Q: The target is a DUF6966 domain-containing protein from Enterobacterales: MKSEIKKTVIDIVSILSNNDEHSWARTFEKLGSELDVDYEQALDALKGLYGGMGTFNDIILHKDGMPLMKENDELDNLRHILYNQLKSEINAL
The starting design is an 84-residue minibinder: DEALRRRIAEAFRQMRSHVRTVAGARGVDGDADRAFLSEAARRVAAGDPSLVDEAFERLRSFVERNGLDADEFVEFYRRRIARR

A model of the two together, with the target as the first chain:
Amino acid sequence: MKSEIKKTVIDIVSILSNNDEHSWARTFEKLGSELDVDYEQALDALKGLYGGMGTFNDIILHKDGMPLMKENDELDNLRHILYNQLKSEINAL
Amino acid sequence: DEALRRRIAEAFRQMRSHVRTVAGARGVDGDADRAFLSEAARRVAAGDPSLVDEAFERLRSFVERNGLDADEFVEFYRRRIARR
Repeated sequence: MKSEIKKTVIDIVSILSNNDEHSWARTFEKLGSELDVDYEQALDALKGLYGGMGTFNDIILHKDGMPLMKENDELDNLRHILYNQLKSEINAL
Repeated sequence: DEALRRRIAEAFRQMRSHVRTVAGARGVDGDADRAFLSEAARRVAAGDPSLVDEAFERLRSFVERNGLDADEFVEFYRRRIARR
């Protein structure tokens, strides 16, 4: 499960970086590396990005002020995959 | 329908975030539109859809004032609401 979560985080970092969401990309990069340092804390931190003000769920990838279609569909898919991975792994611990 | 209400509320929060980004990049004001979208999202989540139509009208107006394709912009969010 850890390697699967790390792969999903890497994919999220990539799509965020490629579409001008550098602050969120750095956040996911940092938490991805923390999976190897403090696994349970990193899982909780990642899941915490889905709640609160200015959440990961509020991000829309855009170019020149217009929302991107394909890229946001992929981000939606990655959001769903990661959330389910985190929920399952946290419950298993 | 709770699932539909959640999708609408989520879309309005996404619109709010998008308006902030466009306004910031262009050096224009978007605060009133963002506040309206926040309230519309809150009301929808509570079962009150009364601001939904005006929220879309405000989004359209904001997009048009900034020289963007309002039909495409609005349709993007309508499509997201329609998804399961």
How does it sit?

A: Its first and fourth helices meet a target loop running from Ile59 to Leu68, along with the flanking helices. Binder Gln14, Phe76, Tyr77 and Arg80 gather around target Ile60, while binder His18 lies against target His62 and Pro67. Binder Arg13, Arg80 and Arg83 form salt bridges with target aspartates. All structures and outcomes here are computed, not measured.

Q: With that as the working design, rate Arg13→Asn as positive, negative or null for affinity.

A: Null, by prediction. Arginine forms a salt bridge with target Asp58, whereas the shorter, neutral asparagine only grazes that residue and target Met53. The bridge seems dispensable in this setting, but nothing is gained, so Arg13 stays.

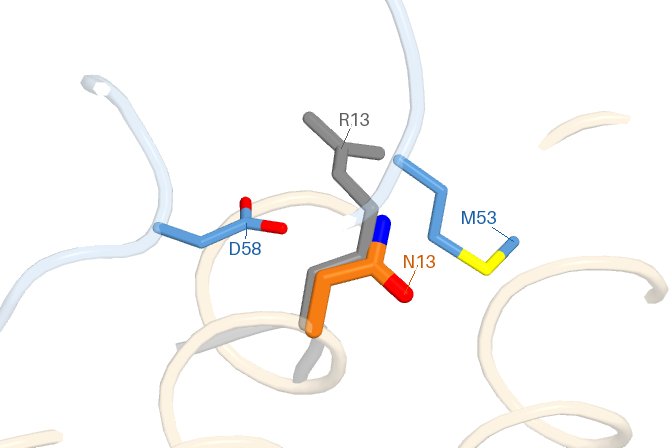
Arg13→Asn beside target Met53 and Asp58, with the old side chain gray, the new one orange and target residues blue. These views use one predicted model apiece and draw its polar contacts as dashes; the text counts only contacts that most of the models share.

Q: Is His18→Leu + Arg80→Phe neutral as far as binding goes?

A: Yes, it is predicted to be about neutral, though the binder shifts. Leu18 trades histidine's contacts with target His62 and Gly65 for a hydrophobic patch of Ile60, Pro67 and Met69. Phe80 leaves target Ile60 and rests against Asp76 without a salt bridge. Binder Arg7 now bridges to that aspartate, perhaps compensating, while binder Arg13 loses its own bridge. Neither replacement is kept.

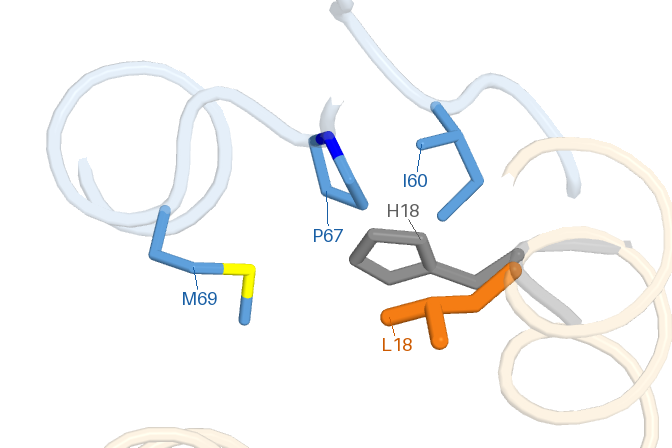
His18→Leu near target Ile60, Pro67 and Met69, with the old binder laid onto the new pose.

Q: Characterise the binding outcome of Arg80→Leu.

A: Severely impaired binding is predicted, and Arg80 stays. Arginine lies against target Ile60 and pairs with target Asp76, despite the target's positive Arg79 nearby. Leucine cannot supply that charge, which may matter, but the mutant has no reliable placement from which to read new contacts.

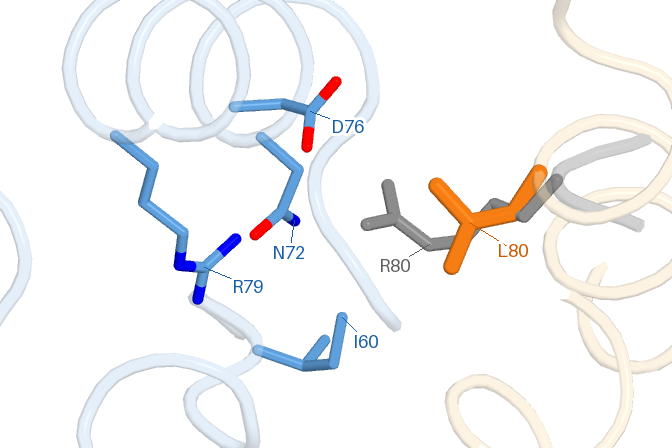
Arg80→Leu with target Ile60, Asn72, Asp76 and Arg79.

Q: Say His18→Val goes into the binder. Gain, loss or no real change in binding?

A: A large predicted loss, so it is dropped. Histidine touches target His62 and Pro67 and hydrogen-bonds to the Gly65 backbone. Valine's side chain cannot hydrogen-bond, and its branching suits helices poorly. Either could contribute, though how this mutant sits is uncertain.

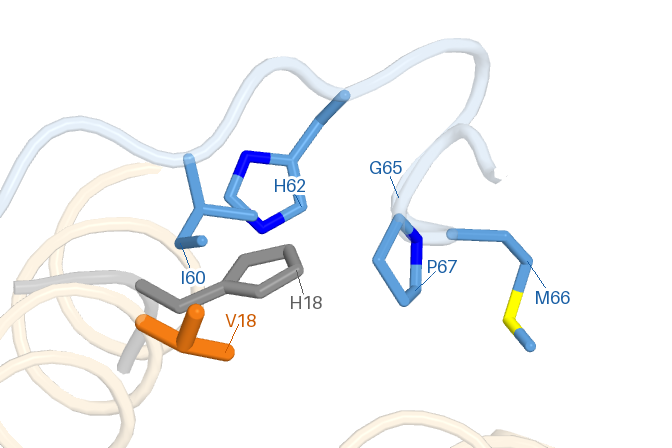
His18→Val with target His62, Gly65 and Pro67.

Q: Does Arg13→Gln + Phe76→Tyr compromise recognition of the target?

A: Yes, predicted recognition suffers badly. Gln13 loses the salt bridge to target Asp58. Tyr76 keeps the ring's contacts with target Ile60, Pro67 and Asn72, adding Met69 and a hydrogen bond to Asn72. Since asparagine is tolerated at binder position 13, these contacts do not readily explain the drop. The pair is set aside.

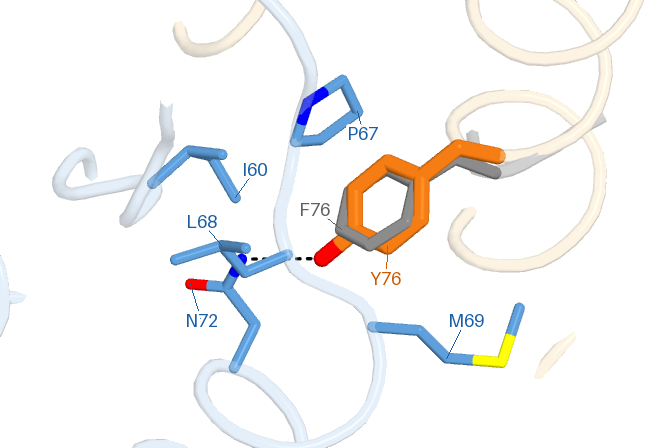
Phe76→Tyr among target Ile60, Pro67, Met69 and Asn72.

Q: Weaker or stronger: the binder with Glu10→Leu?

A: Stronger, as modelled. Glutamate hardly reaches target Asn57, while leucine settles against it. Closer packing probably helps, as may removing a negative charge near target Asp58. Leu10 enters the working design.

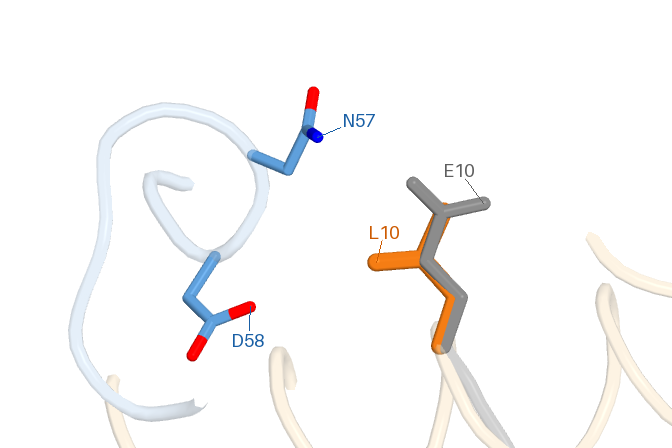
Glu10→Leu beside target Asn57 and Asp58.

Q: Rate Arg13→Phe + Glu72→Gly for affinity.

A: Strongly negative, by prediction, and neither is kept. Phe13 retains contact with target Met53 but loses Asp58, and Gly72 gives up most of glutamate's contact with target Met66. Glycine may also loosen the fourth helix. New contacts from binder Asp69 to target Met66 and binder Phe76 to target Met69 evidently fall short, and the blame cannot be apportioned.

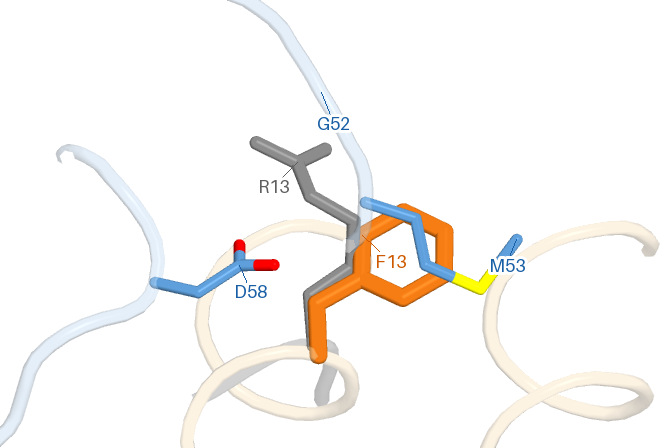
Arg13→Phe with target Gly52, Met53 and Asp58.

Q: Is Leu10→Arg a neutral change?

A: No, it is expected to be detrimental. Arginine swaps leucine's packing against target Asn57 for a hydrogen bond to its backbone, but brings positive charge close to target Arg79. Binder Arg13 also loses packing against target Asp58, and binder Arg16 against target Met53. Repulsion and looser packing plausibly outweigh the new bond, so Leu10 stays.

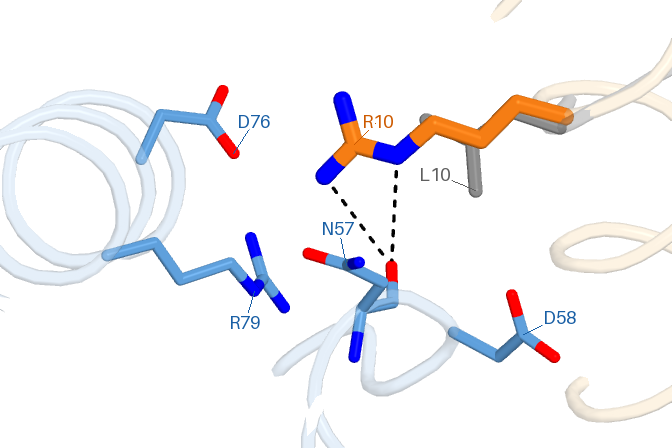
Leu10→Arg with target Asn57, Asp58 and Arg79.

Q: Characterise the outcome of Gln14→Val.

A: Computed binding is greatly impaired. Valine still meets target Asp58 and Ile60 but cannot make glutamine's hydrogen bond to the Asn57 backbone. Binder Leu10 and Arg13 also lose hold of target Asn57 and Asp58, respectively, suggesting that this bond positions the whole stretch. Gln14 is retained.

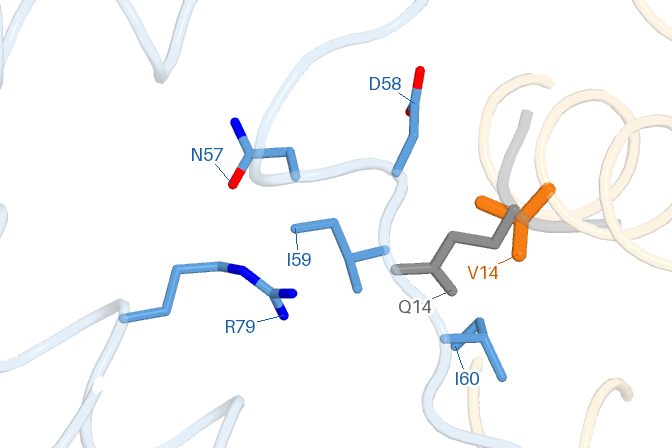
Gln14→Val with target Asn57, Asp58 and Ile60.

Q: Suppose the binder carries His18→Ser. Gain, loss or no real change?

A: A large gain in predicted binding. Serine gives up histidine's contacts with target Gly65 and Pro67, but stays against target His62 and now hydrogen-bonds to it. A small polar side chain seems to fit this part of the loop better than a bulky ring or a nonpolar valine. Ser18 joins Leu10 in the working design.

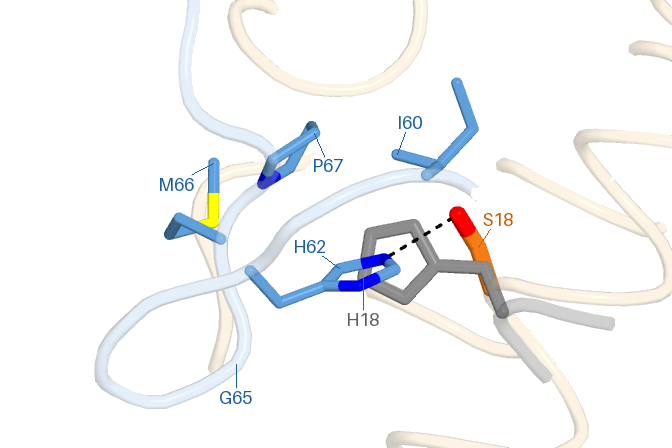
His18→Ser with target His62, Gly65 and Pro67.

Q: Does Ser38→Ala compromise recognition?

A: No, modelled recognition is essentially unaffected. This serine in the binder's second helix has no consistent target contact, and alanine adds one with target Met53. So small a hydrophobic contact apparently counts for little, and Ser38 stays.

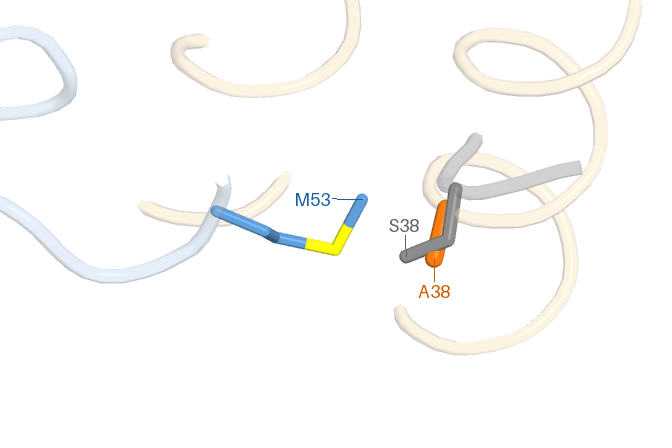
Ser38→Ala beside target Met53.

Q: Weaker or stronger with Ser18→Gln?

A: Much weaker, by prediction. The longer glutamine reaches target Pro67 and hydrogen-bonds to the Gly65 backbone, much as histidine does, but abandons His62. Binder Val22 also loses target Gly65. Polarity alone seems insufficient: length and bonding partner appear to matter. Ser18 remains.

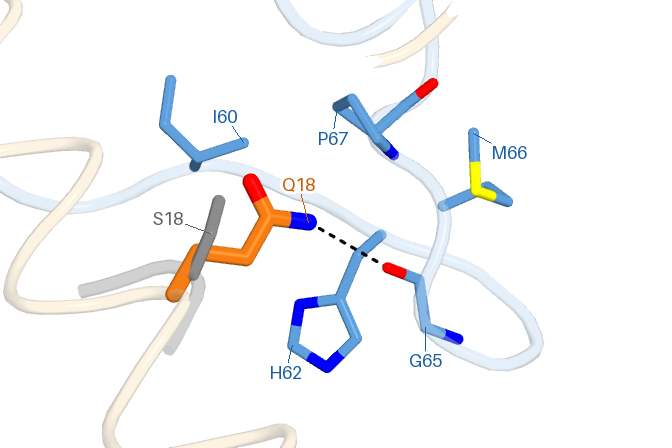
Ser18→Gln with target His62, Gly65 and Pro67.

Q: Rate Arg7→Glu + Tyr77→Leu as positive, negative or null.

A: Strongly negative for predicted affinity, so both are discarded. Binder position 7 has no lasting target contact with either side chain. Leu77 loses tyrosine's contact with target Ile60, although binder Phe76 picks up target Met69. Uncovering the hydrophobic Ile60 is a plausible cause, but an effect of the charge reversal cannot be excluded.

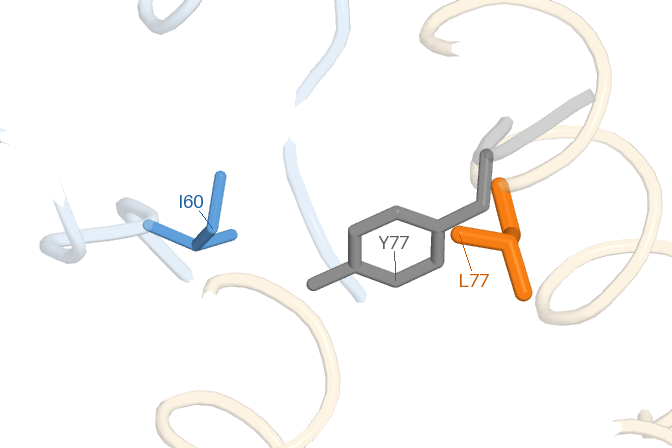
Tyr77→Leu beside target Ile60.

Q: Is Asp69→Asn neutral for binding?

A: Yes, neutral in the prediction. In the binder loop before the fourth helix, aspartate only brushes target Met66, while the uncharged asparagine lies more fully against it. That brings no clear benefit, and Asp69 stays.

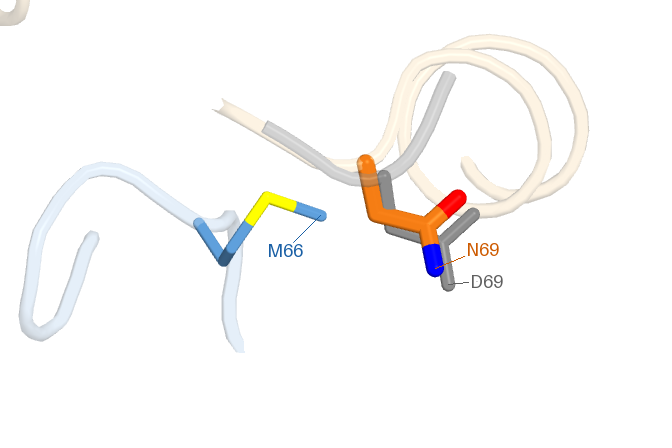
Asp69→Asn beside target Met66.

Q: Characterise the binding outcome of Ser17→Lys.

A: Predicted binding is about unchanged. Serine skims target Asp58, Ile59 and Ile60, whereas lysine reaches out to form a salt bridge with target Glu21. The cost of desolvating and ordering a flexible side chain may cancel the attraction. Ser17 stays.

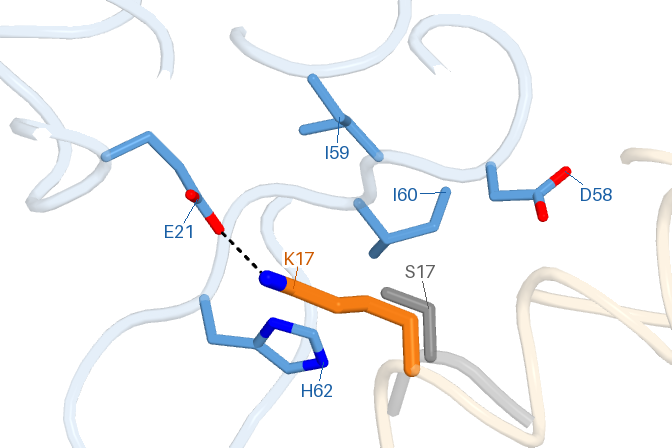
Ser17→Lys with target Glu21, Asp58, Ile59 and Ile60.

Q: Say the binder takes Gln14→Trp + Ser18→Ala. Gain, loss or no real change?

A: A large computed loss, and the pair is dropped. The replacements remove the side chains that hydrogen-bond to the target's Asn57 backbone and His62, and tryptophan may crowd target Ile60. The mutant cannot be placed with confidence, so its contacts and each replacement's share remain unknown.

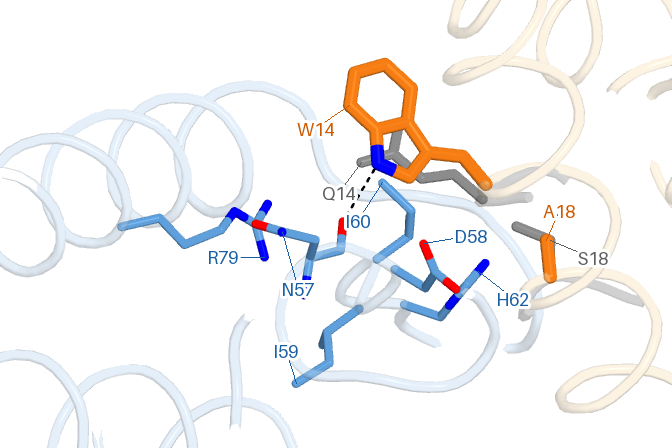
Gln14→Trp + Ser18→Ala with target Asn57, Asp58, Ile60 and His62.

Q: Does Ala25→Leu + Phe73→Ser compromise recognition?

A: No, predicted recognition improves. Leu25 extends the first helix's contacts to target Asp64, which alanine does not steadily reach, while Ser73 relinquishes most of phenylalanine's packing against target Met66 and Pro67. Binder Arg16 gains a salt bridge to target Asp58, and binder Ser17 a hydrogen bond to the target's Ile60 backbone. Binder Asp69 takes over from binder Leu68 against target Met66. The first helix may be seating better, though neither replacement can be credited alone. Both enter the working design.

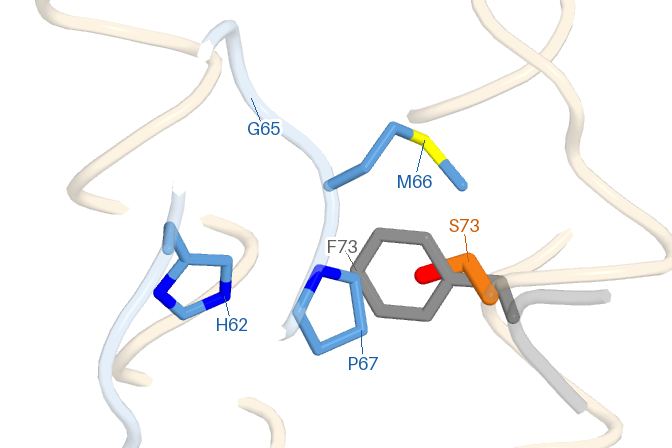
Phe73→Ser with target His62, Gly65, Met66 and Pro67.

Q: Weaker or stronger: the binder with Ser73→Lys?

A: Far weaker, as modelled. Where serine only grazes the target loop, lysine lies against its Pro67 and hydrogen-bonds to its Gly65 backbone. Meanwhile binder Ser18, Val22 and Leu25 lose their packing against target His62, Gly65 and Asp64, respectively. Lysine may draw the loop away from the first helix, so Ser73 stays.

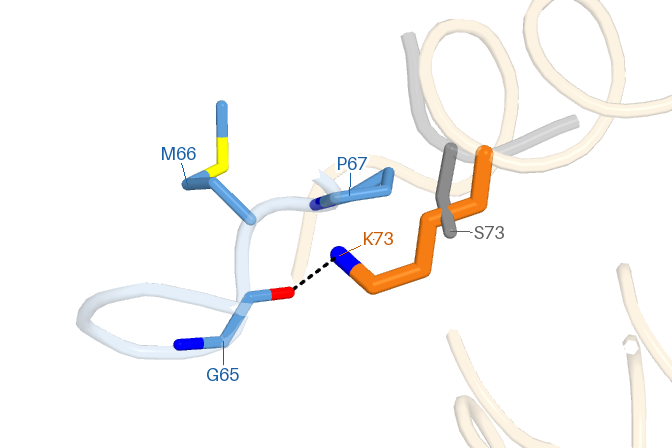
Ser73→Lys with target Gly65, Met66 and Pro67.

Q: Rate Arg13→Tyr for affinity.

A: Negative, by prediction. Tyrosine rests against target Met53 instead of pairing with Asp58, and binder Arg16 makes the same switch. The target aspartate thus loses both salt bridges. That wider disturbance may explain why a large ring hurts here while asparagine is tolerated in the starting design. Arg13 is kept.

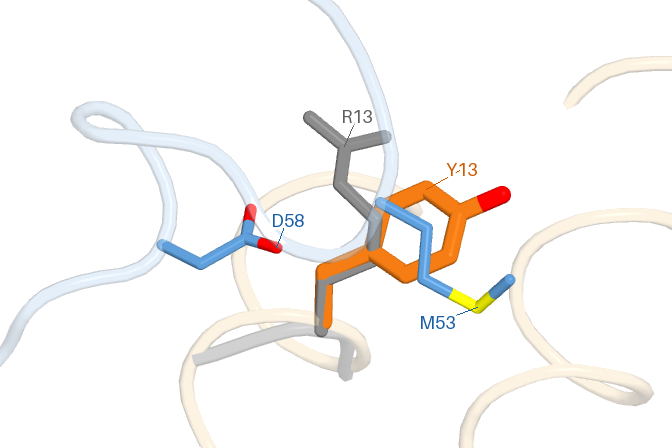
Arg13→Tyr beside target Met53 and Asp58.

Q: Which design comes out best overall?

A: The one carrying Glu10→Leu + His18→Ser + Ala25→Leu + Phe73→Ser: DEALRRRIALAFRQMRSSVRTVAGLRGVDGDADRAFLSEAARRVAAGDPSLVDEAFERLRSFVERNGLDADESVEFYRRRIARR
It is predicted to bind far better than the starting design, and its interface is modelled with confidence.

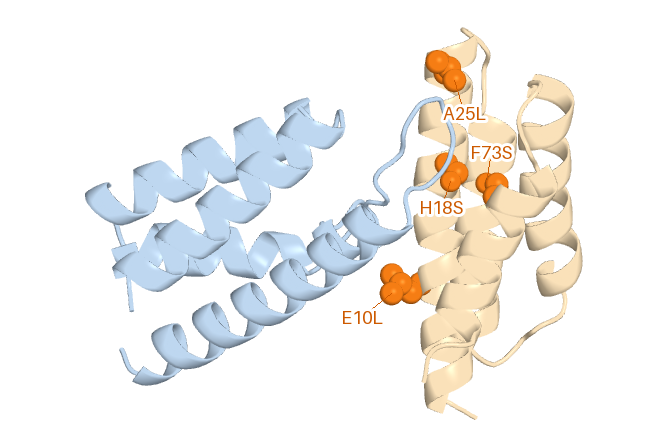
The whole final complex, with the target pale blue, the binder pale orange and side chains that differ from the start as orange spheres.

Q: What does this target want from a binder?

A: The predictions favor a first helix that follows the target closely from Asn57 to Gly65. The clearest preferences are glutamine at binder position 14, bonding to the target's Asn57 backbone, and a small polar serine at 18, bonding to target His62. Leucine suits binder position 10 better than glutamate or arginine, and leucine at 25 is favored together with serine at 73. Binder Arg13 and Arg16 complement target Asp58.

On the fourth helix, the predictions favor keeping the aromatic Phe76 and Tyr77 around target Ile60, though that evidence comes from paired replacements, and Arg80 opposite target Asp76. They disfavor valine at binder positions 14 or 18, glutamine at 18, an aromatic ring at 13, lysine at 73 and leucine at 80. Extra contacts from Lys17, Ala38 or Asn69 of the binder add little, and a new hydrogen bond is a poor trade when it costs the first helix its packing.